User: What surface of the target does this binder cover?

Reply: It covers two helical stretches and an adjoining strand of an antibiotic biosynthesis monooxygenase from an unclassified Variovorax. The structures and binding outcomes discussed here come from computational prediction, not measurement.

User: The target sequence is: MKKVLRAWTFWIRSHLKEECGAYLDQFVLPELRRQPGNLRAAPLFRDLTDGTTQVVVASIWESMEHIRAYDGGSSAGPTLDPAIRAKILDRDTMVRHYVLDSIDDPALAMLAADELNAGSTGSTNA

The starting antibody Fv is: VH: QVQLVQSGAEVKKPGASVKVSCKASGYTSTRGVSHWVRQAPGQGLEWMGRILLRSGDTKYAPRLQDRVTMTRDTSTSTVYMELSSLRSEDTAVYYCASLIFGLIYWGQGTTVTVSS VL: DVVMTQSPLSLPVTLGQPASISCKSSQSIDLSDGYYELNWFQQRPGQSPRRLIYQTSNRDPGVPDRFSGSGSGTDFTLKISRVEAEDVGVYYCLQEAPDYWLFGQGTRLEIK

Modelled complex:
Amino acid sequence: MKKVLRAWTFWIRSHLKEECGAYLDQFVLPELRRQPGNLRAAPLFRDLTDGTTQVVVASIWESMEHIRAYDGGSSAGPTLDPAIRAKILDRDTMVRHYVLDSIDDPALAMLAADELNAGSTGSTNA
Amino acid sequence: QVQLVQSGAEVKKPGASVKVSCKASGYTSTRGVSHWVRQAPGQGLEWMGRILLRSGDTKYAPRLQDRVTMTRDTSTSTVYMELSSLRSEDTAVYYCASLIFGLIYWGQGTTVTVSS
Amino acid sequence: DVVMTQSPLSLPVTLGQPASISCKSSQSIDLSDGYYELNWFQQRPGQSPRRLIYQTSNRDPGVPDRFSGSGSGTDFTLKISRVEAEDVGVYYCLQEAPDYWLFGQGTRLEIK
């Protein structure tokens, strides 16, 4: 089975980026990393020119079957506590799945390896 | 369960300094925002400042900025507030508070008594 | 400089009766983009503060529905529809921004 990137996207005001990262690090990413078939989970941040930041909760999985076992085959985005939802400007209501092409691309091989951590290289702690 | 645990009560003389710690147990991130708030006996809450955990960037209340220093140790998930040149009016309970994306956690408070 | 002014500062209330606490900002607070928030906190005797209301009118989890918040601009209100014994304490409004917090002076609620 080909590996799959699972992505959920939302937007925040840029001043919330550190708080958002803390929340993802503490409550979201560890749950994903514990799931059977999860190879990697990391937040991605893209600052936009209007004072907002696009956030992607990205995870790489052994197969689509492992994702279905985790989320029951639902493509719906996660249910959020109201206080958390109040901090989000907009969100994709769906998680998106991207099949990783198994062509010989060293950059894609690196993304499947344990290279990325919280949007910063070399941040794997001791 | 994220829990903020502060250092114990302090008794100090005028002119001394005090350094209060606030450790986030059950917390694994190097990111976050911590605030410090104090409360003199019988008085209201007074904001002292805040620190960003990852960068160490600080903002202090103007009344205190010449005497307060906030630092952190991300390896132990601990923030510190140091207040120098203590006066009797600095007698208060000192609280830390952490903001995590719409969630808020408070420490138990640390009593600092300044007396001769 | 912005000042948050609460009234009354002392609020004796009979059990089961409503209570209302006013918070006024010396300058209008622009809440439209989420940079500023108006929040309400409760501090029971001997305890750390507890957030009750965030963003003017939203209750935190576990906060009873007898608490409600409202307001805009310079004028904000916290209401308790039926005061219970456990509501004794001091109530604070807070103007929250990323770089500063501004508390009102507090309103002490007591059962008479």
């Amino acid at each position: 089975m080909k590996k799959v990137l699972r992505a959920w996207t939302f937007w925040i005001r840029s001043h919330l980026k550190e708080e958002c990262g803390a929340y993802l690090d503490q409550f979201v990413l560890p749950e994903l990393r514990r799931q059977p078939g999860n190879l990697r989970a990391a937040p991605l941040f893209r600052d936009l020119t209007d004072g907002t930041t696009q956030v992607v909760v990205a995870s790489i999985w052994e197969s689509m079957e492992h994702i279905r076992a985790y989320d029951g085959g639902s493509s719906a985005g996660p249910t959020l506590d109201p206080a958390i939802r109040a901090k989000i400007l907009d969100r994709d209501t769906m998680v998106r799945h991207y099949v990783l092409d198994s062509i010989d691309d060293p950059a894609l091989a690196m993304l499947a390896a344990d290279e990325l951590n919280a949007g910063s290289t070399g941040s794997t702690n001791a | 369960q994220v829990q903020l645990v502060q250092s114990g009560a302090e008794v100090k003389k005028p002119g001394a300094s005090v350094k209060v710690s606030c450790k986030a147990s059950g917390y694994t991130s190097t990111r976050g925002v911590s605030h410090w708030v104090r409360q003199a006996p019988g008085q209201g809450l007074e904001w002292m400042g805040r620190i960003l955990l990852r960068s160490g960037d600080t903002k202090y209340a103007p009344r205190l900025q010449d005497r307060v220093t906030m630092t952190r140790d991300t390896s132990t998930s601990t923030v510190y507030m140091e207040l120098s040149s203590l006066r009797s009016e600095d007698t208060a309970v000192y609280y830390c508070a952490s903001l995590i994306f719409g969630l808020i956690y408070w420490g138990q408070g640390t009593t600092v008594t300044v007396s001769s | 400089d912005v000042v948050m002014t609460q009234s009354p500062l002392s609020l004796p209330v009979t059990l089961g009766q409503p209570a209302s606490i006013s918070c006024k900002s010396s300058q209008s607070i622009d809440l439209s983009d989420g940079y500023y928030e108006l929040n309400w906190f409760q501090q029971r005797p001997g305890q750390s503060p507890r957030r009750l209301i965030y963003q003017t009118s939203n209750r935190d989890p576990g906060v009873p529905d007898r608490f409600s918040g409202s307001g805009s601009g310079t004028d904000f209100t916290l209401k308790i529809s039926r005061v219970e014994a456990e509501d004794v304490g001091v109530y604070y409004c807070l103007q929250e921004a990323p770089d500063y917090w501004l508390f009102g002076q507090g309103t002490r609620l007591e059962i008479k």

How are residues labelled?

Reply: Numbering is sequential along each chain. HC and LC mark the binder's heavy and light chains; unmarked residues are the target's. Each variant is compared with the parent sequence, the best design so far.

User: Characterise the outcome of aspartate in place of LC Tyr35.

Reply: Predicted binding improves, making this the parent sequence. In CDR-L1, tyrosine only rests against His15. Aspartate keeps that contact, hydrogen-bonds to His15 and forms a salt bridge with Arg13, so a negative charge probably suits this patch. LC Glu96 also pairs with Lys87, though it nears the like-charged Glu19.

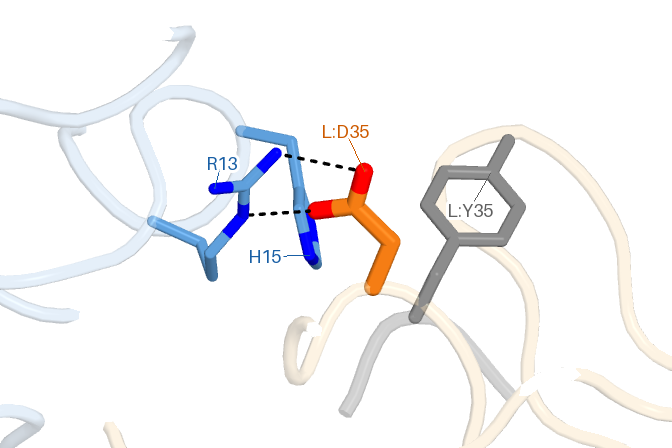
Aspartate (orange) in place of LC Tyr35 (gray), with target Arg13 and His15 (blue). In every panel, a dashed line is a polar contact in that particular model; the text counts only contacts that most of the models share.

User: Do tryptophan in place of HC Phe101 and alanine in place of LC Gly34 leave binding intact?

Reply: No, predicted binding falls sharply. The CDR-H3 phenylalanine sits among Phe10, Ile12, Leu16, Cys20, Tyr23, Ile84 and Ile88. Tryptophan loses Leu16 and a backbone hydrogen bond to Glu19, perhaps through excess bulk. Alanine may contribute, since glycine's faint contacts with Arg13 and His15 disappear.

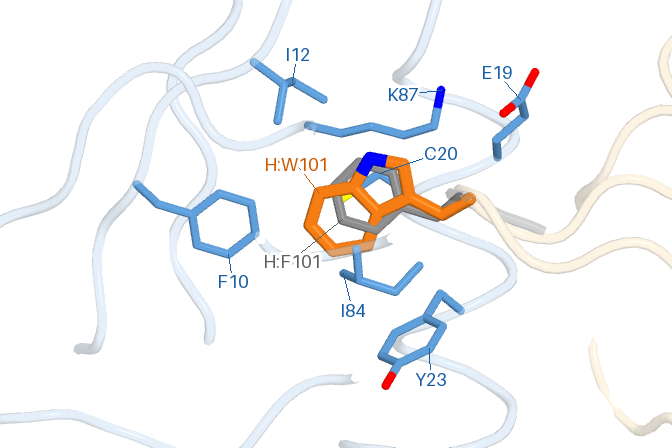
Tryptophan in place of HC Phe101, with target Phe10, Ile12, Glu19, Tyr23 and Ile84.

User: Might serine in place of HC Thr28, with isoleucine in place of LC Pro98, make a weaker binder?

Reply: Yes, a weaker one is predicted. Yet serine keeps threonine's hydrogen bonds to Gln26, and isoleucine touches His15 as proline does, so the contacts leave the decline unexplained.

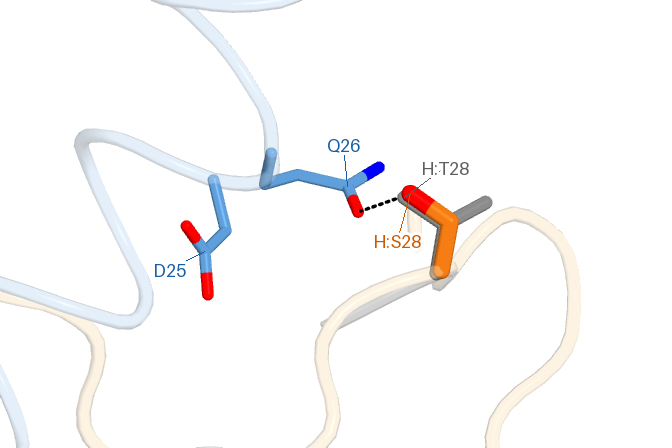
Serine in place of HC Thr28, with target Asp25 and Gln26.

User: Is a variant with asparagine in place of HC Ser29, lysine in place of HC Arg31, isoleucine in place of HC Arg54 and arginine in place of HC Ile100 a poorer binder?

Reply: Yes, far poorer in the prediction, with no reliable bound structure. In the parent sequence, HC Ser29 and HC Arg31 engage Asp25, HC Arg54 grazes Glu18, and HC Ile100 lies against Ala22 and Tyr23. Arginine may suit that last, nonpolar spot badly, but no mutation is isolated.

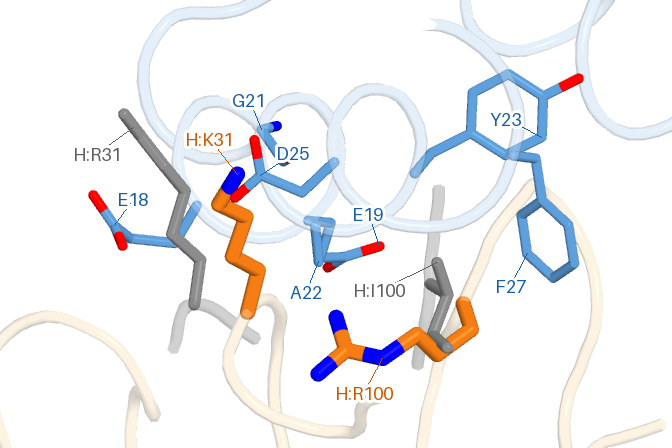
Lysine in place of HC Arg31 and arginine in place of HC Ile100, overlaid on the parent pose near target Ala22, Tyr23 and Asp25.

User: Characterise glycine in place of LC Asp33 with histidine in place of LC Tyr100.

Reply: Predicted binding is essentially unchanged, so the parent sequence stays. The hydrogen bond from LC position 33 to Arg13 uses the backbone and survives with glycine. Neither residue at LC position 100 steadily touches the target.

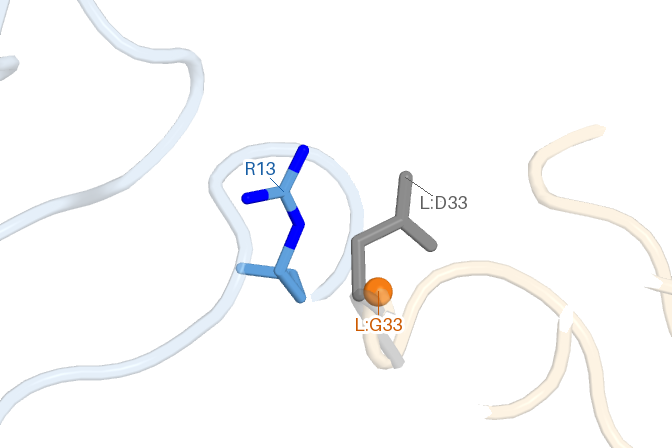
Glycine in place of LC Asp33, with target Arg13.

User: Does binding survive leucine in place of HC Val33, valine in place of HC Ile100, glycine in place of LC Asp33 and tyrosine in place of LC Asp35?

Reply: Yes, it is predicted to be about the same, and nothing is carried forward. Leucine still meets Glu19, and valine still meets Ala22 and Tyr23, as suits conservative swaps. Glycine keeps the backbone bond. Tyrosine forfeits the Arg13 salt bridge and His15 hydrogen bond; the contacts don't show what offsets this.

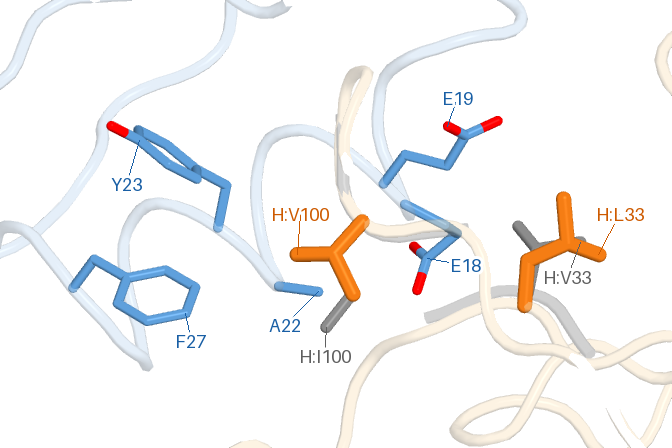
Valine in place of HC Ile100 and leucine in place of HC Val33, with target Glu19, Ala22 and Tyr23.

User: Would aspartate in place of HC Phe101 weaken binding?

Reply: Yes, severely, according to the prediction, which finds no dependable pose. This lone mutation removes the ring from a largely hydrophobic pocket and offers a negative charge beside Glu19, both probably costly.

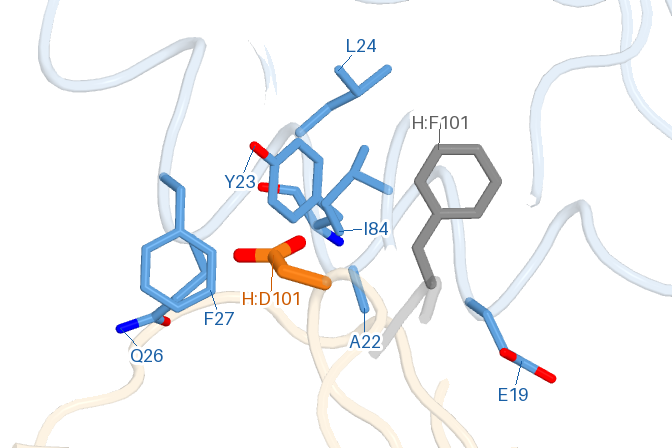
Aspartate in place of HC Phe101, overlaid on the parent pose near target Glu19, Tyr23 and Ile84.

User: Is the binder poorer with serine in place of HC Thr28, glycine in place of HC Phe101, tyrosine in place of HC Leu103 and serine in place of LC Asp35?

Reply: Yes, it is predicted to be much poorer, and its placement is uncertain. Glycine cannot fill the pocket, a likely cause. However, the mutations also alter the leucine lying against Tyr23, Phe27 and Ile84, and the partners of Gln26 and Arg13.

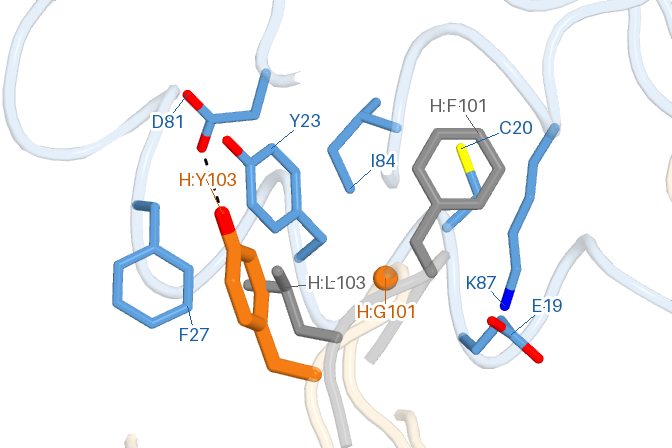
Glycine in place of HC Phe101 and tyrosine in place of HC Leu103, with target Tyr23, Phe27 and Ile84.

User: Characterise methionine in place of HC Arg31 with leucine in place of LC Trp101.

Reply: Predicted binding improves, and both enter the parent sequence. In CDR-H1, methionine gives up the Asp25 salt bridge, keeps Gly21 and Ala22, and adds Glu18. LC position 101 has no lasting target contact either way, so any effect is presumably indirect. Neither mutation can be credited alone.

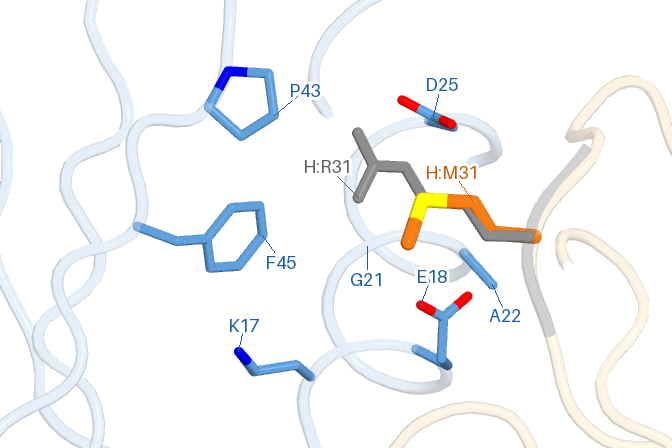
Methionine in place of HC Arg31, with target Glu18, Gly21, Ala22 and Asp25.

User: Is binding intact with arginine in place of HC Met31, phenylalanine in place of HC Leu99, leucine in place of LC Ile29 and aspartate in place of LC Ser32?

Reply: Yes, and it is predicted to improve, so all four are carried forward. Arginine restores the Asp25 salt bridge. LC Asp32 takes over the backbone hydrogen bond to Arg13 from LC Asp33, adding negative charge near that basic residue. Phenylalanine, like leucine, only brushes Glu19, and LC position 29 makes no steady contact. Their separate contributions are unknown.

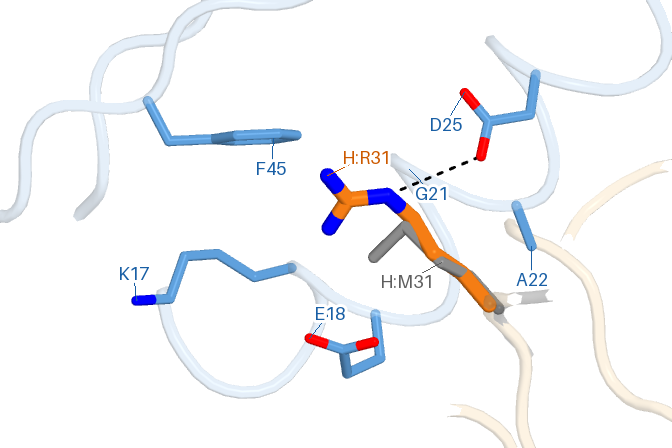
Arginine in place of HC Met31, with target Gly21, Ala22 and Asp25.

User: Might glutamine in place of HC Arg31, asparagine in place of HC Val33, aspartate in place of HC Phe101 and glutamine in place of LC Asp35 weaken it?

Reply: Yes, predicted binding is far weaker, with no trustworthy pose. Aspartate at HC position 101 is damaging alone and may suffice here. The glutamines also remove charged partners of Asp25 and Arg13, while asparagine replaces a nonpolar contact with Glu19.

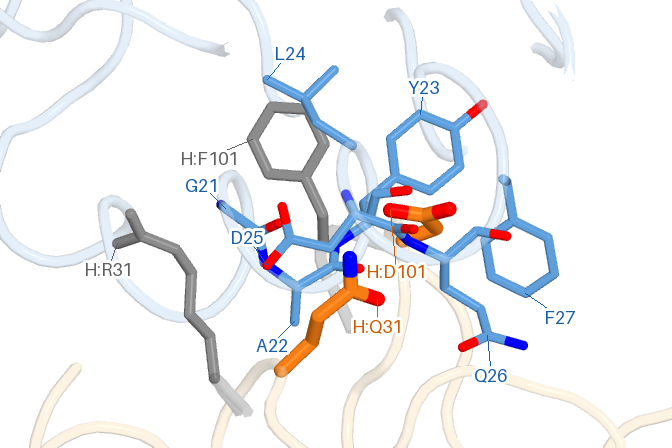
Aspartate in place of HC Phe101 and glutamine in place of HC Arg31, overlaid on the parent pose near target Ala22, Tyr23 and Asp25.

User: Do tryptophan in place of HC Ile100, asparagine in place of HC Phe101, leucine in place of HC Gly102 and lysine in place of LC Glu37 give a poorer binder?

Reply: Yes, a far poorer one is predicted, without a credible bound arrangement. The pocket's ring becomes a small polar group between two bulkier neighbours, and lysine replaces the glutamate paired with Lys87, inviting repulsion. Any of these could contribute.

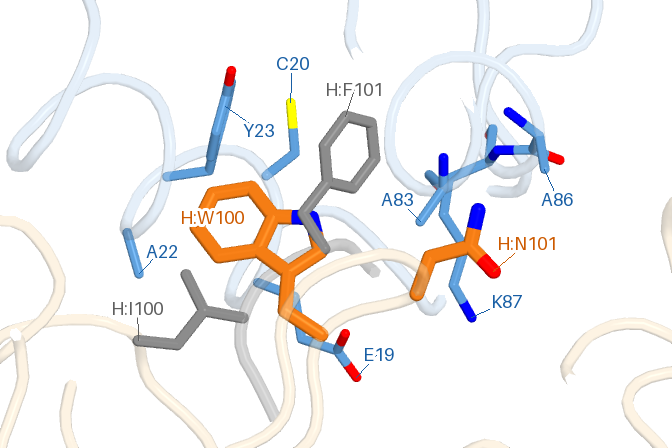
Asparagine in place of HC Phe101 and tryptophan in place of HC Ile100, overlaid on the parent pose near target Glu19, Ala22 and Tyr23.

User: Characterise leucine in place of HC Phe99 with tyrosine in place of LC Asp35.

Reply: Predicted binding is impaired. Either residue at HC position 99 just skims Glu19, whereas tyrosine loses the Arg13 salt bridge and His15 hydrogen bond. That loss is a plausible cause, though an earlier combination tolerates it.

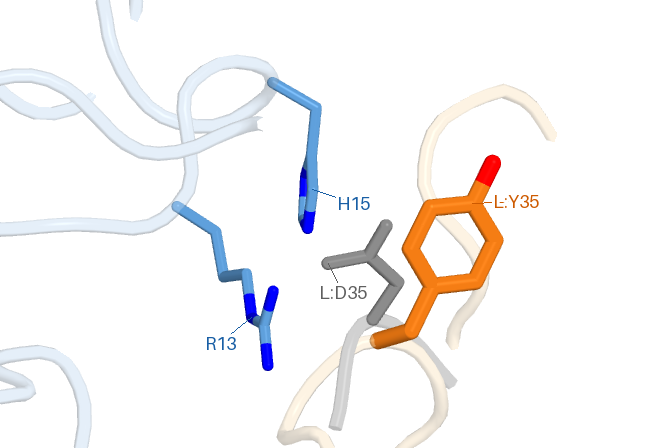
Tyrosine in place of LC Asp35, with target Arg13 and His15.

User: Do tyrosine in place of HC Phe99 and tyrosine in place of HC Phe101 leave binding intact?

Reply: No, predicted binding drops steeply. HC Tyr99 leans on Glu19. HC Tyr101 gains a hydrogen bond to the Lys87 backbone but loses Ile88, and LC Glu96 loses its Lys87 salt bridge. The pocket may accommodate a hydroxyl poorly, though the mutations are not separated.

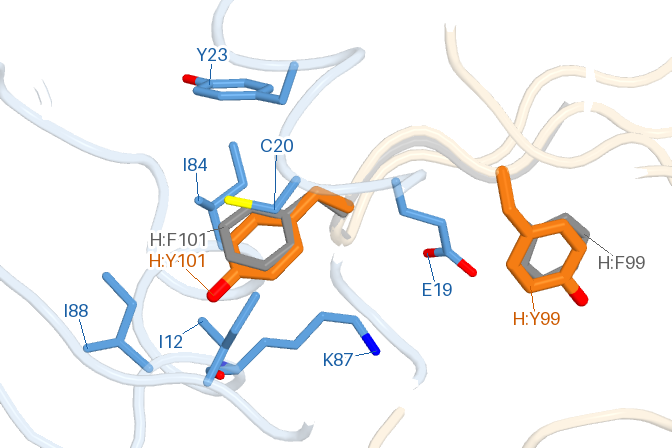
Tyrosines in place of HC Phe101 and HC Phe99, with target Glu19, Tyr23, Lys87 and Ile88.

User: Which design is best overall?

Reply: The one carrying HC Phe99, LC Leu29, LC Asp32, LC Asp35 and LC Leu101, with a confidently modelled interface and far better predicted binding than the start: VH: QVQLVQSGAEVKKPGASVKVSCKASGYTSTRGVSHWVRQAPGQGLEWMGRILLRSGDTKYAPRLQDRVTMTRDTSTSTVYMELSSLRSEDTAVYYCASFIFGLIYWGQGTTVTVSS VL: DVVMTQSPLSLPVTLGQPASISCKSSQSLDLDDGDYELNWFQQRPGQSPRRLIYQTSNRDPGVPDRFSGSGSGTDFTLKISRVEAEDVGVYYCLQEAPDYLLFGQGTRLEIK

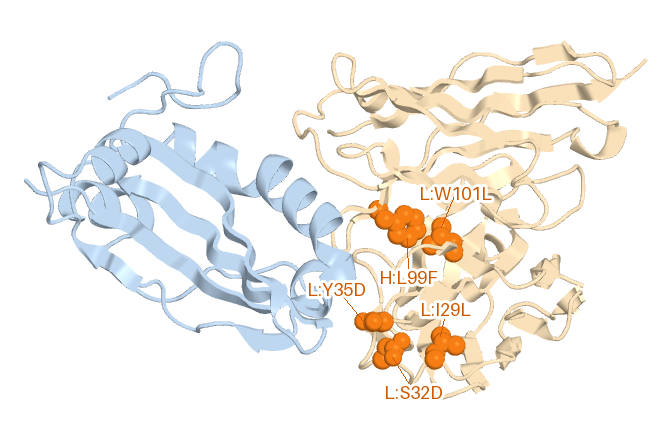
The final complex, with the target pale blue, the binder pale orange and side chains differing from the start as orange spheres.

User: What does this target want from a binder?

Reply: The predictions favor phenylalanine at HC position 101 in the hydrophobic pocket, with aliphatic side chains at HC positions 100 and 103 against Tyr23. Around that core, they favor acidic CDR-L1 residues facing Arg13 and His15, especially LC Asp35, and retain LC Glu37 against Lys87. HC Thr28 and HC Ser29 supply hydrogen bonds to Gln26 and Asp25, while HC position 31 accepts arginine or methionine. Above all, they argue against replacing HC Phe101: every variant with a smaller, charged, more polar or larger residue there is predicted to bind far worse, although only aspartate is examined alone.